# A nanobody against the flagellar assembly factor FliW

The surface in question, on FliW from Microbacteriaceae, is made mostly of β-strands and loops, with a small contribution from a helix. It mixes aliphatic and aromatic side chains with several charged ones.

Target sequence: MNLTFIAPPPGFDPHTVFDLTTVEGAAGLYTLEDVDGADLRLFLVAPQLFVPDYSPELTTEHFAPLGAADASDVDVFVVASIEDGAPVVNLLAPILVNPSTLSATQVILDEKDWPLRAELIRPAA

Starting nanobody: QVQLVESGGGSVQAGGSLRLSCAASGSTLSNYNVAWFRQAPGKGREGVAVIRMGPHYADAVKGRFTISQDNAKNTLYLQMNSLKPEDTAMYYCAAYSLADIWRPVFSTEGIDYWGQGTQVTVSS

Every structure and change in binding described here is a computational prediction, not an experimental observation. Residues are numbered sequentially along each chain, without an antibody numbering scheme. Each trial alters the current lead, initially the starting nanobody, which the model cannot place on FliW with confidence.

## The CDR2 and CDR3 loops

Trial 1 makes the substitution L98V in CDR3 and ranks worse. Valine is shorter than leucine and branches closer to the backbone, but neither design has a reliable pose, so contacts cannot explain the drop.

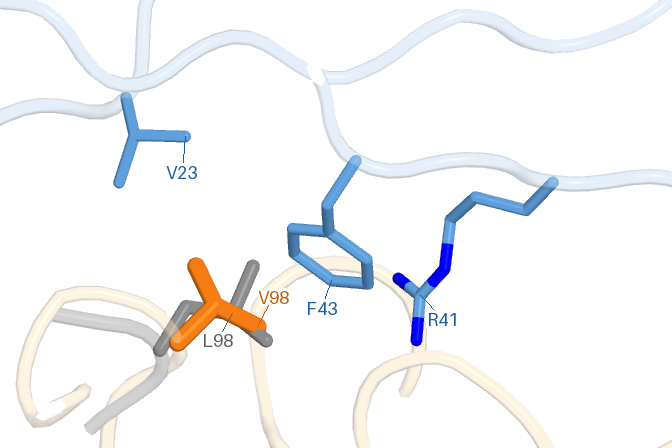
L98V near target V23, R41 and F43, with the old side chain gray, the new one orange and target residues blue, as in all the close-ups. Each close-up shows one of several predicted models, with close polar atoms joined by dashes; the description keeps to bonds found in a majority of the models.

Trial 2, R52L+H56F, ranks about level with the starting design. Two polar CDR2 side chains become hydrophobic, yet the binder's placement remains uncertain. The substitutions are not carried forward.

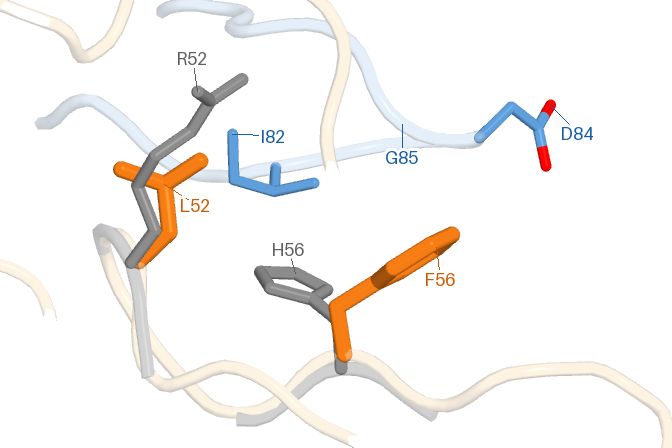
R52L+H56F with target I82, D84 and G85.

Trial 3 combines H56F+W102Y, and the ranking is again essentially unchanged. Both positions keep an aromatic ring, and there is still no dependable complex to inspect. The starting design remains the current lead.

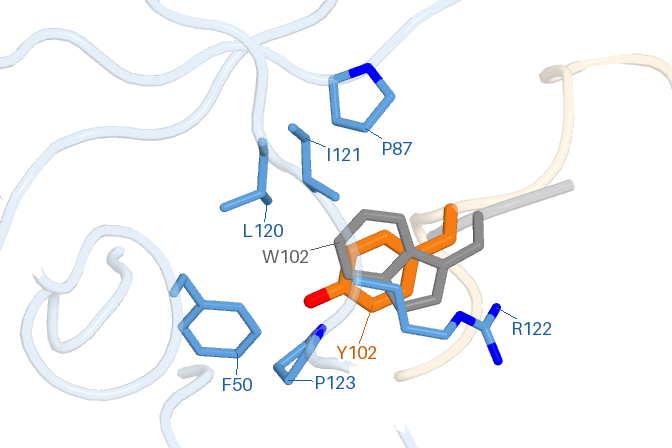
W102Y alongside target F50, P87 and L120 through P123.

Trial 4 introduces H56Y, giving a better predicted binder that becomes the current lead. A credible pose now appears, in which binder Y56 lies against target I82 and G85 and hydrogen-bonds to the G85 backbone. Glycine leaves its backbone exposed, which suits a ring tipped with a hydroxyl. Phenylalanine lacks that hydroxyl and brought no gain, suggesting that the group matters, although both phenylalanine variants carried a second substitution.

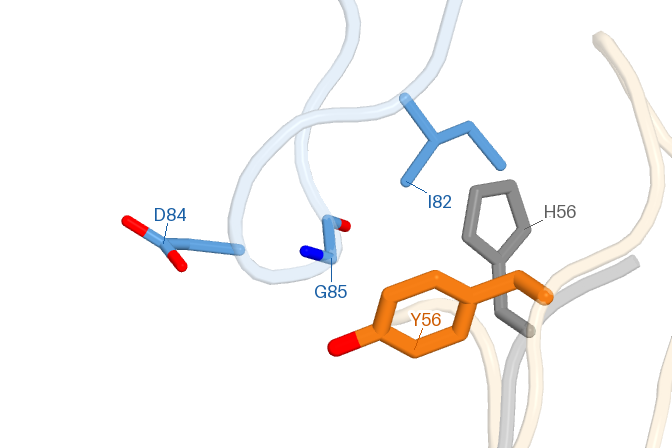
H56Y beside target I82, D84 and G85.

In trial 5, Y56R is inferior by the score. The pose becomes uncertain again, so the tyrosine's contacts with target I82 and G85 have no identifiable replacement. Arginine can donate hydrogen bonds, but its flexible, charged side chain is probably a poor stand-in for a rigid ring. Y56 stays.

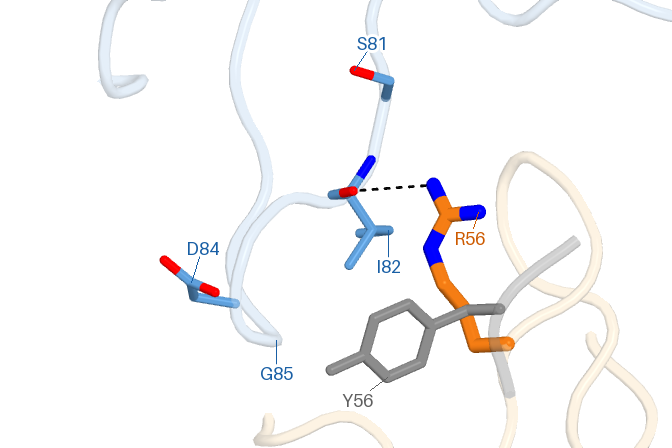
Y56R with target S81, I82, D84 and G85.

Trial 6 tests W102V in CDR3, which ranks about the same as the current lead. Binder W102 spans target F50, P87, L120, R122 and P123, whereas the valine variant docks differently, with V102 against target L20, T21, T22 and Y30. Because the pose changes, the tie does not show that valine can do the tryptophan's job. W102 is retained.

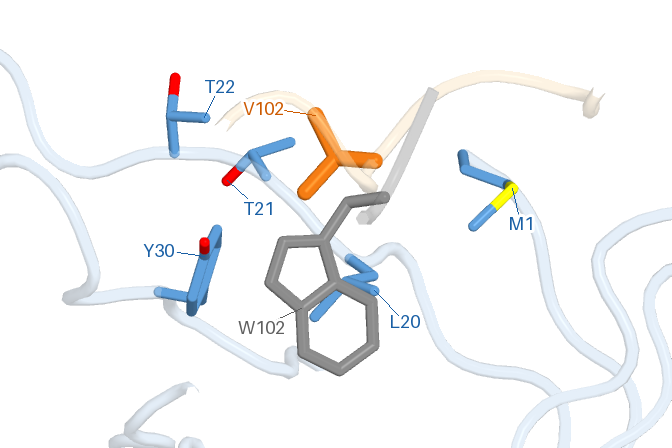
W102V near target L20, T21, T22 and Y30, with the old binder laid onto the new pose.

With A99R, trial 7 yields a poorer predicted binder. The small binder A99 nestles against target G25 and A26, while the arginine variant cannot be placed reliably. A close approach to this loop plausibly leaves little room for a long, charged side chain, and the alanine is kept.

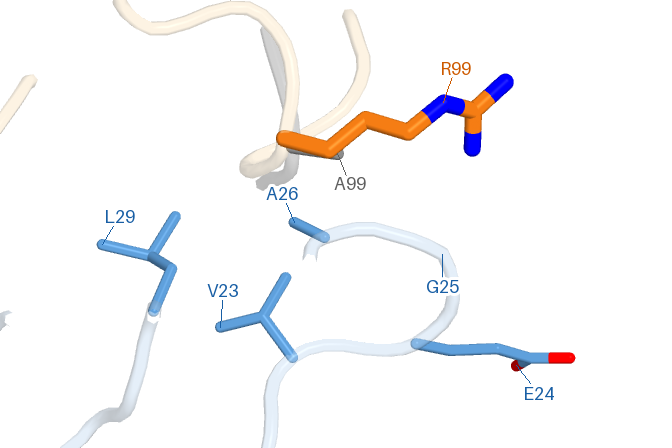
A99R beside the target loop from V23 to A26, and L29.

## The hydrophobic strands and their neighbours

Trial 8, M53L in CDR2, ranks better and becomes the current lead. Methionine and leucine at this binder position touch the same target residues: F43, A80, S81 and P87. The contacts therefore do not explain the gain. Leucine is branched and less flexible, so it may fit this largely nonpolar patch more snugly or give up less freedom on binding.

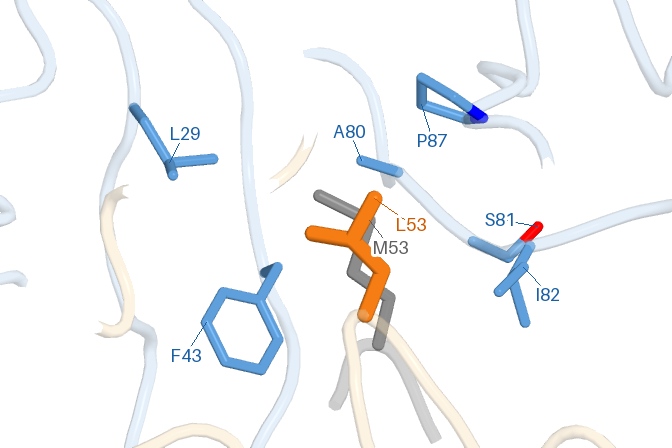
M53L among target L29, F43, A80, S81, I82 and P87.

Trial 9 shortens the same side chain with L53A and ranks far worse. The model no longer settles on a pose, presumably because a lone methyl group cannot cover target F43, A80, S81 and P87 as leucine does. The three residues tried here suggest a need for hydrophobic bulk, with shape as a finer adjustment. L53 stays.

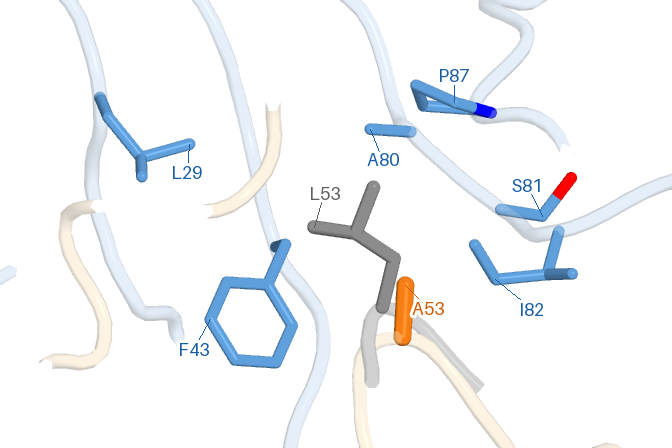
L53A with target F43, A80, S81, P87 and their neighbours.

Trial 10 repeats W102V, now with L53 present, and the variant is a much poorer predicted binder. In the current lead, binder W102 covers target F50, P87 and the whole stretch from L120 to P123. With valine, no trustworthy pose emerges, not even the alternative from trial 6. The broad indole ring seems necessary for this way of docking, and it is kept. A substitution that looks harmless in one background can be costly in another.

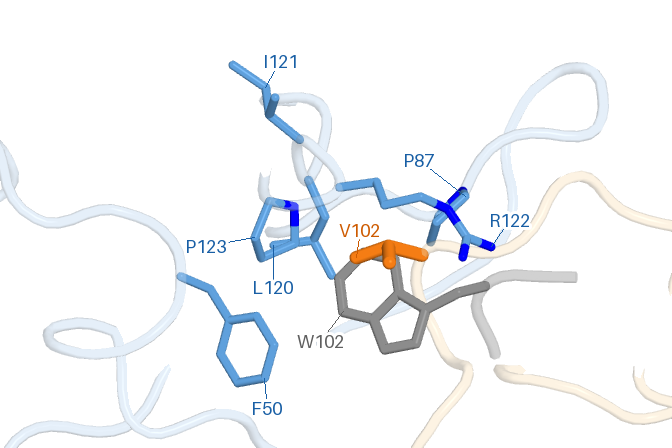
W102V with target F50, P87, L120, I121, R122 and P123.

Trial 11, Y56I+L98I, is far inferior by the score and is discarded. Beforehand, binder Y56 contacts target I82, D84 and G85 and makes its hydrogen bond to the G85 backbone, while binder L98 rests on target V23 and F43. Afterwards, the docking is uncertain. Isoleucine removes the ring and hydroxyl at one position and moves the branch point at the other, and either or both could be responsible.

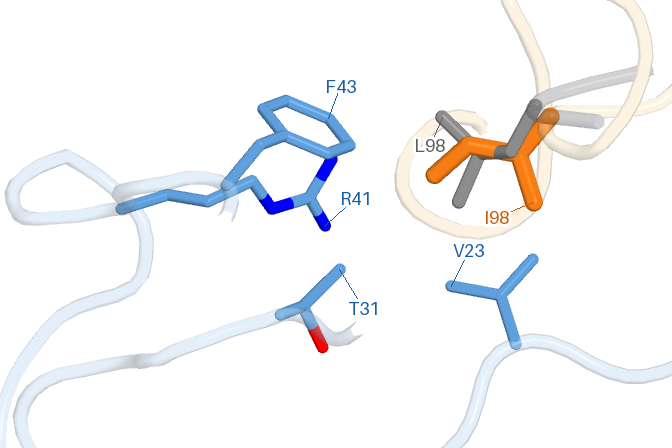
L98I near target V23, T31, R41 and F43.

In trial 12, L98N ranks far worse. Binder L98 has nonpolar partners in target V23 and F43, whereas the asparagine variant has no dependable pose. Asparagine resembles leucine in shape, but its amide is costly to bury without hydrogen-bond partners. Since valine also fell short, this position probably needs leucine's reach as well as its hydrophobicity. L98 remains.

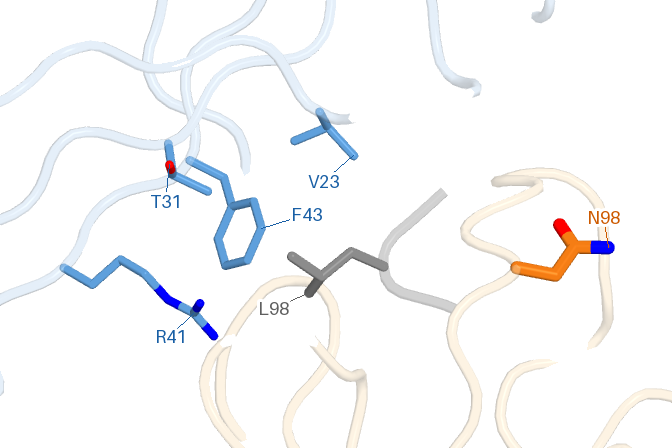
L98N near target V23, T31, R41 and F43, with the variant laid onto the earlier design's pose.

## The rim of the interface

Trial 13 makes G54D+P55I in CDR2, producing a much poorer predicted binder, and is not kept. Binder G54 and P55 only graze target I82. In the variant, D54 brushes target S81 and I82, I55 has no consistent partner, and binder L53 gains contact with I82. These small shifts do not account for so large a drop. Glycine and proline strongly influence backbone shape, so the loop may be disturbed, or the new charge may be unwelcome. The two substitutions cannot be judged separately.

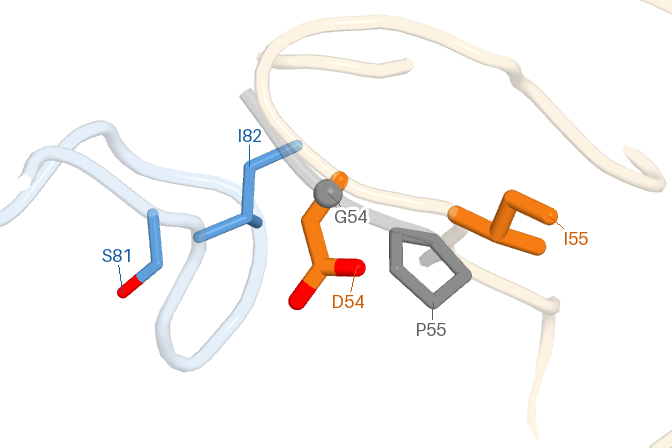
G54D+P55I beside target S81 and I82.

Trial 14, S30R+P55Y, is superior by the score, and both substitutions enter the current lead. In CDR1, binder S30 makes a backbone hydrogen bond with target R41. R30 keeps that bond, adds a salt bridge to target E33 and lies against R41, despite their shared positive charge. Binder Y55, like the proline before it, only skims target I82. In the framework, binder D70 is no longer close to the like-charged target D39, and binder N71 loses a backbone hydrogen bond with D39. The salt bridge and the eased repulsion are plausible sources of the gain, but neither substitution is tested alone.

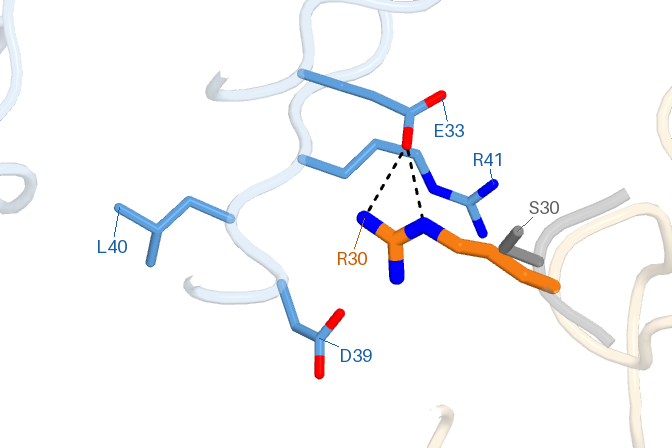
S30R with target E33, D39, L40 and R41.

Trial 15 tries R52Y in CDR2 and ranks far worse, so the arginine stays. Binder R52 makes only glancing contact with target I82 and G85. The tyrosine presses against I82, as binder L53 now does, but binder W102 loses its contact with target P87. One reading is that the ring shifts neighbouring side chains out of their preferred fit. Added contact at one position need not improve the whole interface.

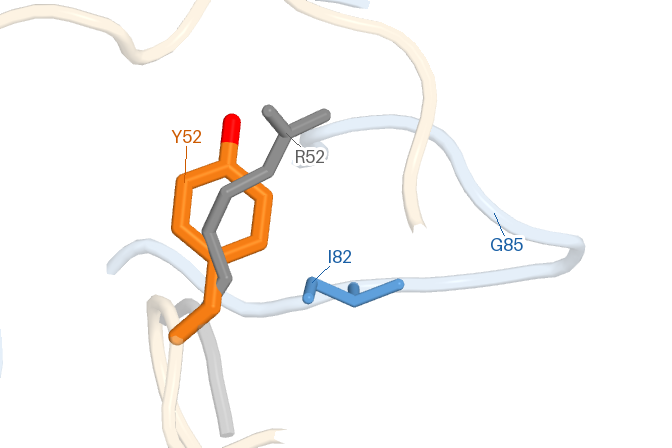
R52Y next to target I82 and G85.

In trial 16, V105I in CDR3 leaves the ranking about where it was. Binder V105 touches target G85. Isoleucine also reaches target I82, but binder Y56 loses its own contact there. The extra carbon appears to trade one contact for another, and V105 is retained.

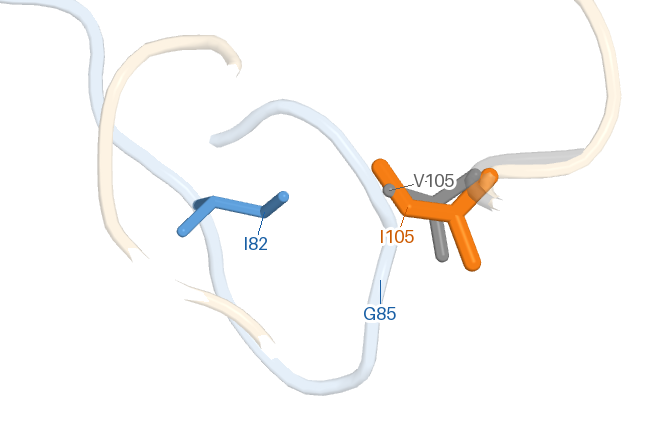
V105I next to target I82 and G85.

## The interface as a whole

The best design is the one from trial 14, carrying S30R+M53L+P55Y+H56Y. It is a far better predicted binder than the starting nanobody, though its modelled interface is only moderately confident.

Final nanobody: QVQLVESGGGSVQAGGSLRLSCAASGSTLRNYNVAWFRQAPGKGREGVAVIRLGYYYADAVKGRFTISQDNAKNTLYLQMNSLKPEDTAMYYCAAYSLADIWRPVFSTEGIDYWGQGTQVTVSS

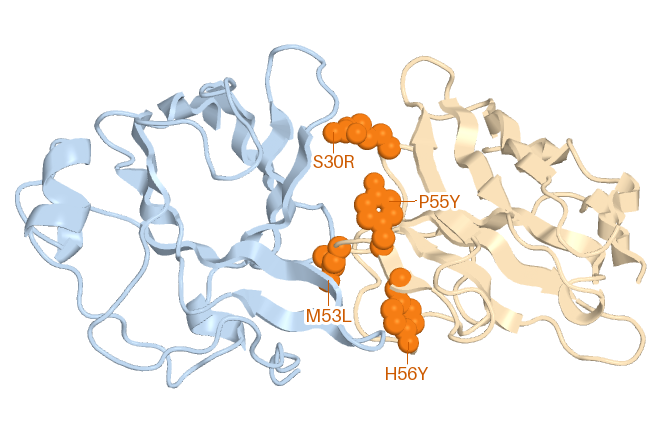
The final complex, with the target pale blue, the binder pale orange and the side chains that differ from the start shown as orange spheres.

The predictions favor a hydrophobic core built from CDR2 and CDR3. Binder positions 53 and 98 both do best with leucine, the first against target F43, S81 and P87 and the second against F43. Position 102 calls for a broad tryptophan ring across target F50, P87 and L120 through P123. Position 56 favors tyrosine against target I82, D84 and G85, although its earlier hydrogen bond is not evident in the final model.

Around this core, the predictions favor a small residue at binder position 99, facing target G25 and A26, and accept either valine or isoleucine at position 105. Binder R30 supplies a positive charge for target E33, with the caveat that it arrived together with Y55. Binder I101 against target L29, and binder N71 hydrogen-bonded to target D39, complete the interface but were never varied.

The changes the predictions disfavor are shrinking binder L53 or W102, making L98 shorter or polar, placing arginine at 56 or 99, placing tyrosine at 52, and making G54D+P55I together.